The starting design was an antibody Fv that sat across two helical stretches and a short loop of a DUF86 domain-containing protein from a Chloroflexota bacterium. Every structure and every effect on binding described here was computed, and none was measured.

Target sequence: MKKSPKNDPDQLGHILAAAQETQRFLYNHTRQEFDDDRILQLAVEKLAQNIGEAANQLTDQFKSEHEHIPWTKIIGIRHRLVHDFTAVDLDVVWDTVIVEIPDRIAKLQRIPEDN

Starting design: VH: QVQLVQSGAEVKKPGSSVKVSCKASGGTLRVYVISWVRQAPGQGLEWMGWIFPAFDKTNYAQKFQGRVIITADESSNTAYMELNSLKSEDTAVYYCAKDIDYRVNGNEIILALAFDIWGQGTMVTVSS VL: DIVLTQTPLSLPVSLGDQASISCRSSQSLLNRYGNTNLHWYLQKPGQSPKLLIYKVSNRQSGVPDRFSGSGSGTDFTLKISRVEAEDLGVYFCSQGDDDNTVTFGAGTKLELK

Antibody residues are marked HC (heavy chain) or LC (light chain), and unmarked residues belong to the target. Numbering is sequential along each chain.

The heavy chain made the whole interface. In CDR-H1, HC Thr28 and HC Tyr32 hydrogen-bonded to Asp91, HC Arg30 formed a salt bridge with Asp95, and HC Val31 lay against both aspartates and Trp94. In CDR-H2, HC Phe55 covered Ile98 and Val99. CDR-H3, from HC Asp101 to HC Asn105, ran along the target from Tyr27 to Glu33, making backbone and side-chain hydrogen bonds, and also reached Trp94 and Ile98. This design was the first template, meaning the best design so far, from which each candidate was made and against which it was judged.

The first candidate, HC Gly27→Glu + HC Phe55→Met, was far inferior by the score. No reliable pose emerged. Glutamate would have brought a negative charge near Asp91, and methionine replaced the flat ring on Ile98 and Val99 with a flexible chain. Either could have been responsible.

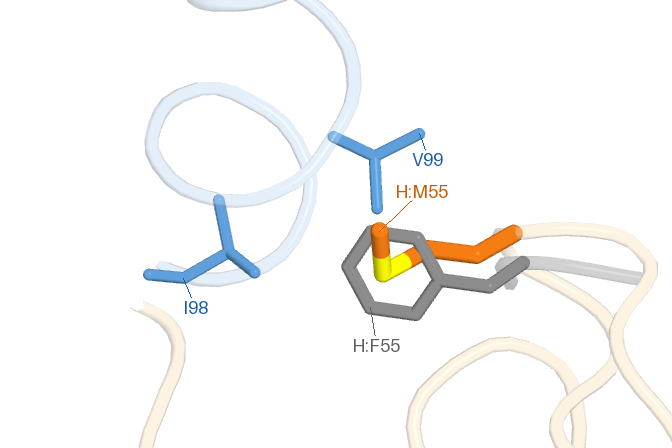
HC Phe55→Met is shown with the old side chain in gray, the new one in orange, and target residues Ile98 and Val99 in blue. Each close-up shows one of several predicted models, with close polar atoms joined by dashes; the text follows the consensus of the predictions, so the two can differ.

HC Asp101→His + HC Arg103→His also scored as far inferior, and the complex could not be placed with confidence. The aspartate had hydrogen-bonded to Thr30 and the backbone of Arg31 and Gln32, while the arginine had bonded to the Asn28 backbone and paired with Glu33. Histidine, being mostly neutral, probably imitated neither a compact carboxylate nor a long cation.

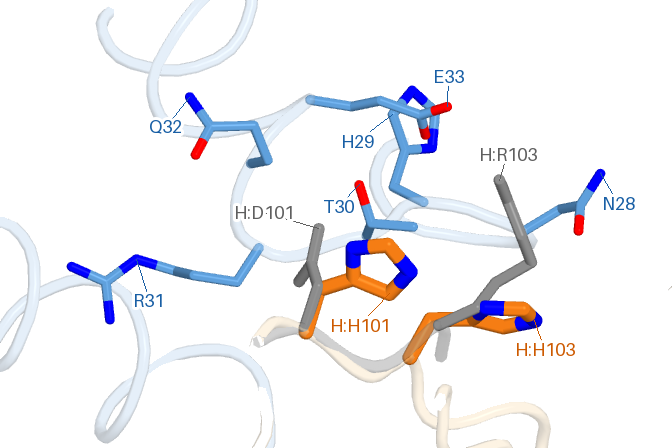
HC Asp101→His + HC Arg103→His are laid onto the template's pose beside the stretch from Asn28 to Glu33.

With HC Ala54→Arg + HC Val104→Ile, the result was far inferior and the pose uncertain. The alanine had only grazed Asp95 and Val99, whereas the valine had rested on Trp94 and Ile98 and paired its backbone with Asn28 and His29. Either larger side chain may have fitted poorly.

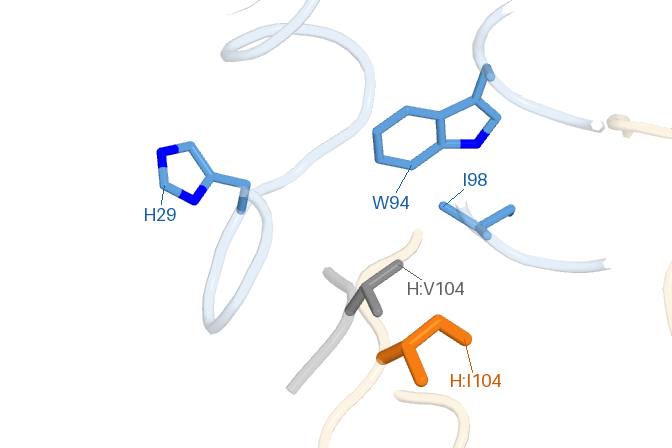
HC Val104→Ile is laid onto the template's pose near His29, Trp94 and Ile98.

HC Tyr32→Leu + HC Phe55→Ile was inferior by the score. Neither new residue kept a steady contact: leucine had no hydroxyl to offer Asp91, and isoleucine apparently lacked the reach to cover Ile98 and Val99. HC Phe52 picked up Ile98, but CDR-H3 lost hydrogen bonds to Tyr27 and the Arg31 backbone while gaining one to Asn28.

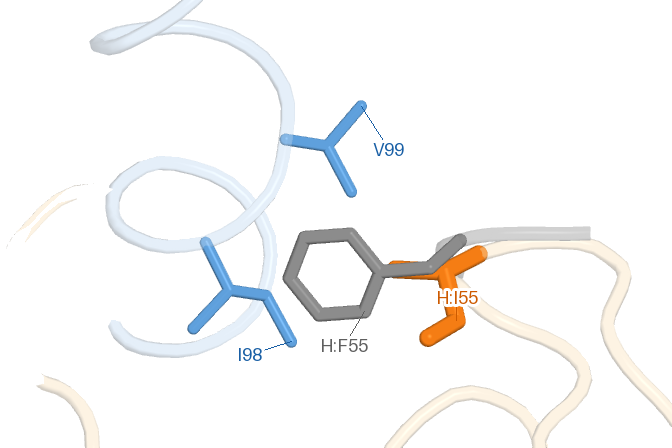
HC Phe55→Ile is shown with Ile98 and Val99.

HC Thr58→Glu + LC Leu30→Val proved superior by the score and became the template. Neither position, in CDR-H2 and CDR-L1 respectively, held a steady contact with the target before or after, so the contacts did not explain the gain.

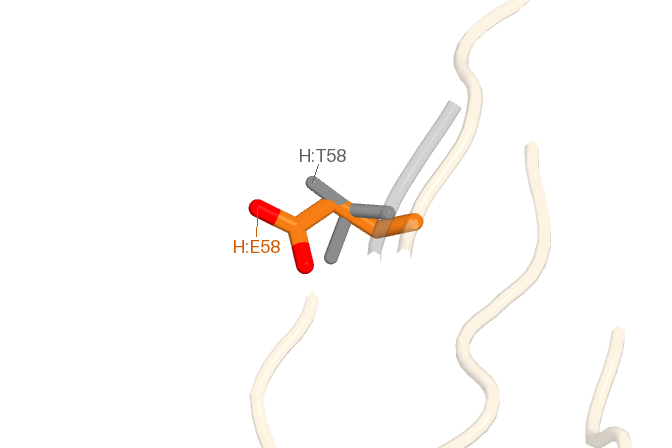
HC Thr58→Glu is shown with no target residue close enough to be drawn.

The score placed HC Arg103→Pro + HC Asn105→Lys as far inferior to the new template. The prediction gave no dependable pose. Proline removed the charge that had paired with Glu33 and may have distorted the CDR-H3 backbone, while lysine replaced the amide that had hydrogen-bonded to Tyr27.

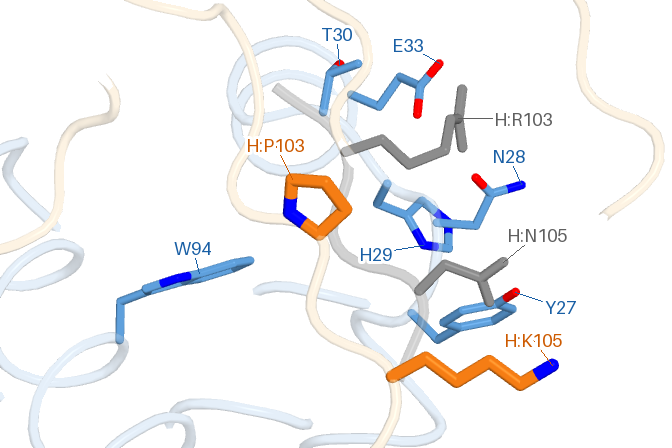
HC Arg103→Pro + HC Asn105→Lys appear with Tyr27 to Thr30, Glu33 and Trp94.

HC Arg30→Lys + HC Phe55→Ile gave a far inferior candidate. Lysine preserved the salt bridge to Asp95, but isoleucine again failed to engage Ile98 and Val99. Elsewhere, HC Arg103 lost its salt bridge to Glu33. The missing ring was a plausible cause, although neither substitution was tested alone.

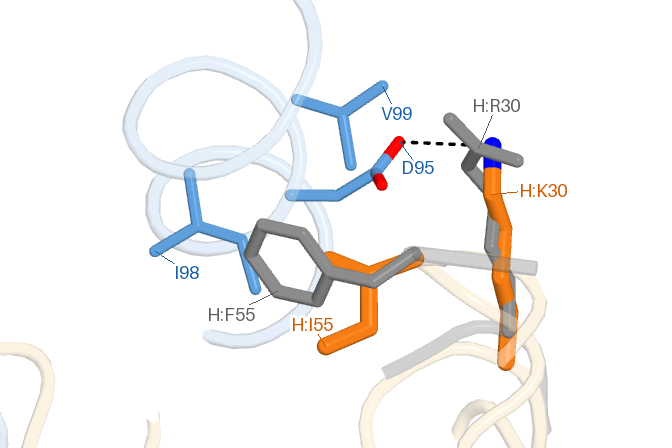
HC Arg30→Lys + HC Phe55→Ile are shown with Asp95, Ile98 and Val99.

HC Arg30→Thr + HC Tyr102→Phe was likewise far inferior, with no trustworthy model of the complex. Short, neutral threonine could not supply a salt bridge to Asp95. Phenylalanine retained the ring that had lain against Arg31 and Trp94, but lacked the hydroxyl for the hydrogen bond to Trp94. Both polar losses may have mattered.

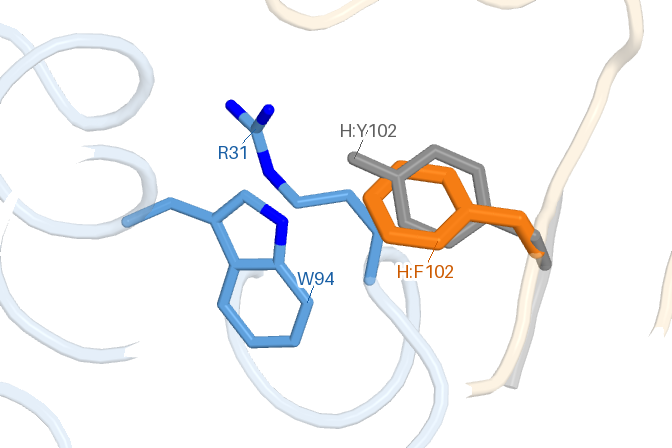
HC Tyr102→Phe is laid onto the template's pose beside Arg31 and Trp94.

Next came HC Val31→Ile + HC Glu58→Thr, which was superior by the score and was carried forward. Isoleucine met Asp91, Trp94 and Asp95 as valine had, and its extra carbon may have filled that space more closely. The second substitution restored the original threonine, still without steady contact. Among other shifts, HC Thr28 gained a hydrogen bond to Asp91 as HC Tyr32 lost one, and HC Tyr102 reached Ile98. The gain could not be assigned to either substitution alone.

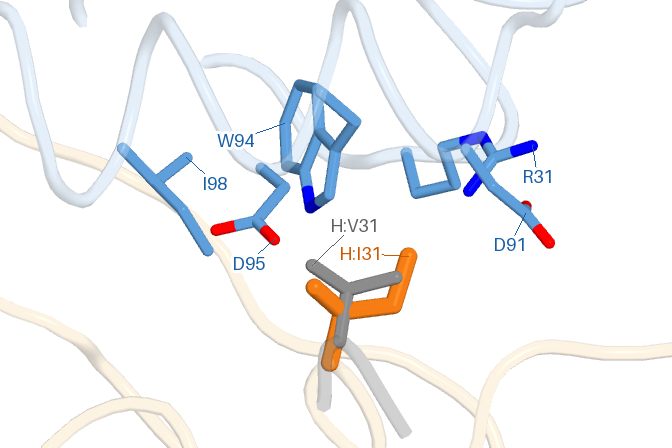
HC Val31→Ile is shown among Arg31, Asp91, Trp94, Asp95 and Ile98.

Against that template, HC Ile100→Tyr + HC Ala114→Lys scored as inferior. Neither CDR-H3 position had been in steady contact before. Tyrosine now leaned on Arg31 and hydrogen-bonded to Gln32, which lysine also brushed. However, HC Asp101 lost its packing against Thr30 and its bond to the Arg31 backbone, suggesting that the new contacts came at the expense of more useful ones.

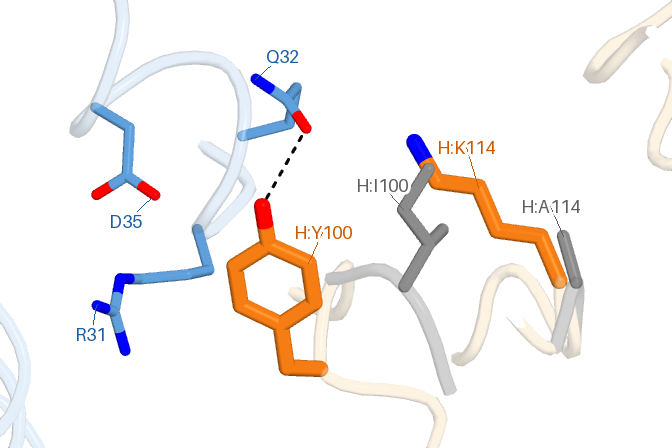
HC Ile100→Tyr + HC Ala114→Lys appear near Arg31, Gln32 and Asp35, with the template laid onto the candidate's pose.

HC Thr28→Glu + HC Asn105→Ile was far inferior by the score and left the pose unresolved. Glutamate put a carboxylate where threonine had hydrogen-bonded to Asp91, which probably invited repulsion. Isoleucine offered no polar group to continue the asparagine's bond to Tyr27.

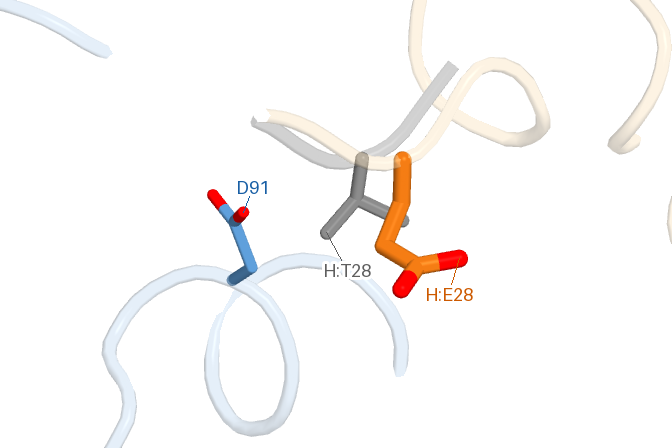
HC Thr28→Glu is shown with Asp91.

For HC Arg103→Ile + HC Asn105→Asp, the score was again far inferior. Of the arginine's partners, Asn28, His29, Thr30 and Glu33, isoleucine kept only Thr30, and aspartate scarcely reached Tyr27. Between them, HC Val104 lost its backbone bonds to Asn28 and His29 and its contact with Trp94. The original flanking side chains may therefore have helped to hold the two backbones in register.

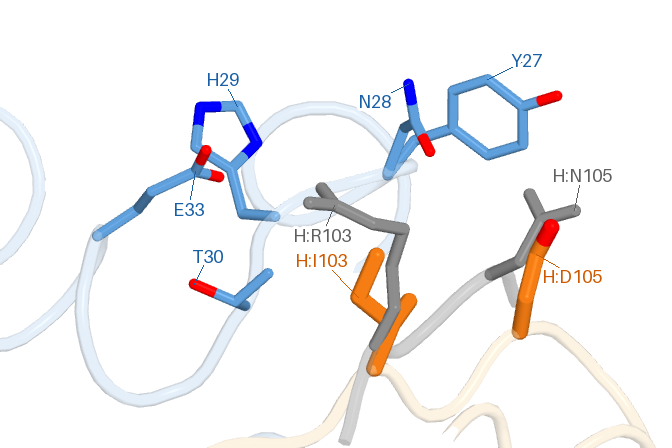
HC Arg103→Ile + HC Asn105→Asp are shown with Tyr27 to Thr30 and Glu33.

The candidate bearing HC Phe55→Gly + HC Asn105→Ile came out far inferior. Glycine had no side chain to lay over Ile98 and Val99. Isoleucine rested against Tyr27 and Asn28 but gave up the hydrogen bond. That packing, and a new contact between HC Val104 and Ile98, seemingly did not compensate.

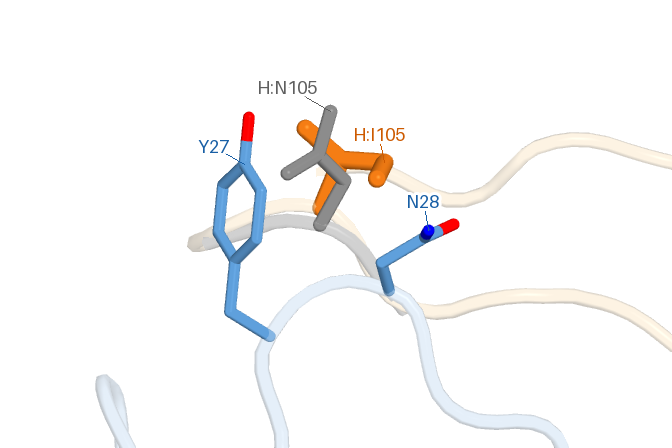
HC Asn105→Ile appears beside Tyr27 and Asn28.

HC Phe55→Asn + HC Arg103→Thr was far inferior too, and no credible pose was found. Asparagine was presumably a poor match for the hydrophobic Ile98 and Val99, and threonine had neither the length nor the charge that had let arginine span Asn28 and Glu33.

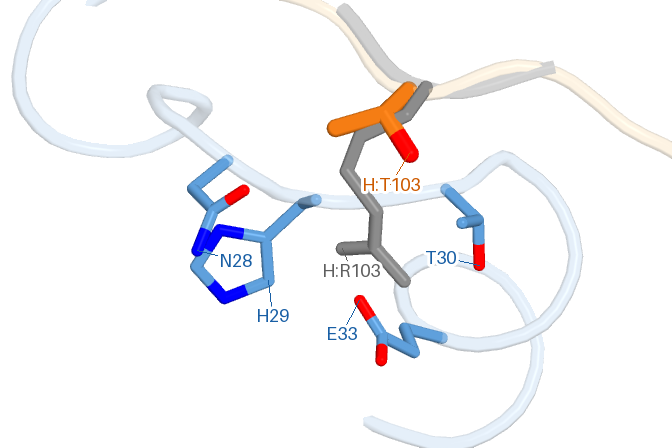
HC Arg103→Thr is shown with Asn28, His29, Thr30 and Glu33.

HC Gly27→Pro + HC Asn107→Ile was, by the score, far inferior to the template. Proline lost the glycine's glancing contact with Asp91, and isoleucine lost a hydrogen bond to Gln23 that the asparagine made in this template. These small changes hardly explained so large a fall, and proline's restriction of the CDR-H1 backbone may have contributed.

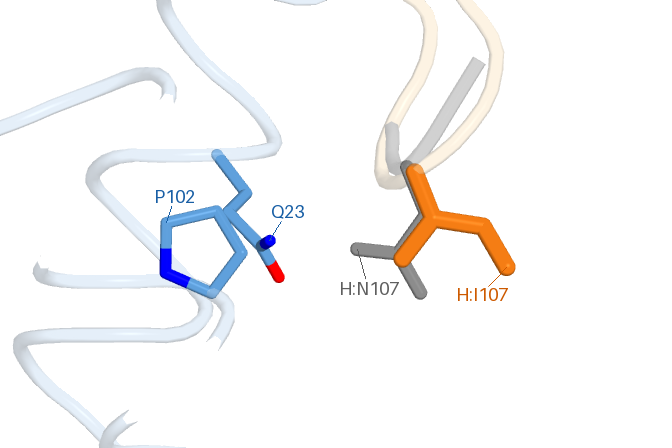
HC Asn107→Ile is shown near Gln23 and Pro102.

HC Val104→Leu + LC Gly96→Leu was superior by the score, and both substitutions were kept. HC Leu104 preserved the backbone bonds to Asn28 and His29 and reached both Trp94 and Ile98, whereas the template's valine had packed only against Trp94. HC Phe52 also gained contact with Ile98, while HC Arg103 lost its contact with His29. Leucine branches farther from the backbone than valine or the isoleucine tried earlier, which may have let it extend without crowding the paired backbones. LC Leu96 made no steady contact, but an indirect contribution could not be excluded.

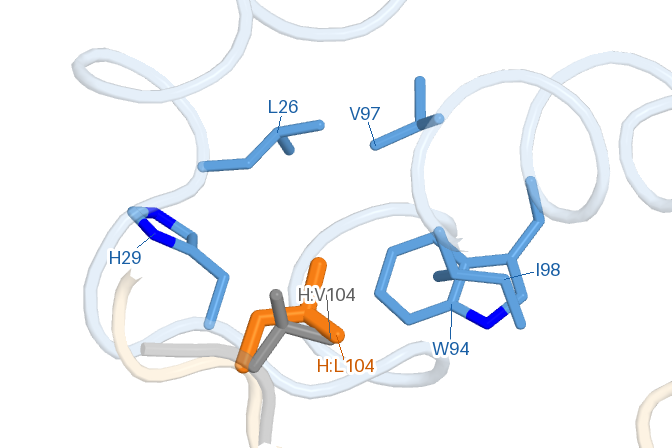
HC Val104→Leu is shown among Leu26, His29, Trp94, Val97 and Ile98.

This last candidate was the best overall, far superior to the starting design by the score and with a confidently predicted interface. It differed from the start by HC Val31→Ile + HC Val104→Leu + LC Leu30→Val + LC Gly96→Leu.

Final design: VH: QVQLVQSGAEVKKPGSSVKVSCKASGGTLRIYVISWVRQAPGQGLEWMGWIFPAFDKTNYAQKFQGRVIITADESSNTAYMELNSLKSEDTAVYYCAKDIDYRLNGNEIILALAFDIWGQGTMVTVSS VL: DIVLTQTPLSLPVSLGDQASISCRSSQSLVNRYGNTNLHWYLQKPGQSPKLLIYKVSNRQSGVPDRFSGSGSGTDFTLKISRVEAEDLGVYFCSQLDDDNTVTFGAGTKLELK

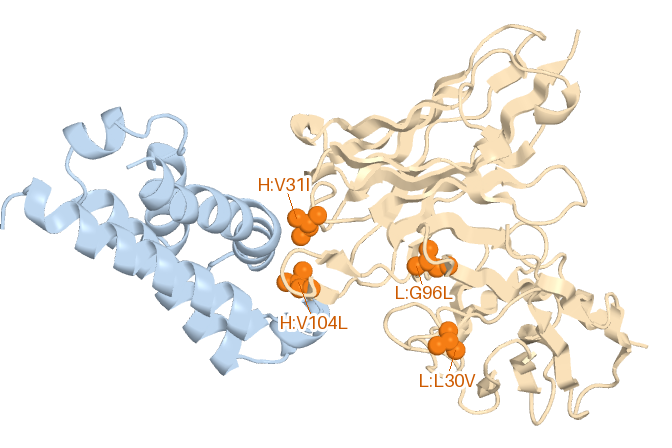
The whole final complex is shown with the target in pale blue, the binder in pale orange, and the side chains that differ from the start as orange spheres.

The predictions favored a binder that covered the hydrophobic patch of Trp94, Ile98 and Val99 while satisfying the polar groups around it. Because substitutions came in pairs, the preferences at single positions remain inferences. The patch was best served by an aromatic ring at HC 55, supported by HC Phe52, with isoleucine at HC 31, leucine at HC 104 and a tyrosine at HC 102 to hydrogen-bond to Trp94. The acidic Asp91 and Asp95 suited a small hydroxyl at HC 28 and a cation at HC 30. Around the target's loop, the favored residues were aspartate at HC 101, arginine at HC 103, and neutral amides at HC 105 and HC 107 for Tyr27 and Gln23. The predictions disfavored candidates that removed the ring at HC 55 or the arginine at HC 103, placed an acid near Asp91, exchanged hydrogen-bonding side chains for nonpolar ones, or loosened the hold of CDR-H3 on the target's backbone.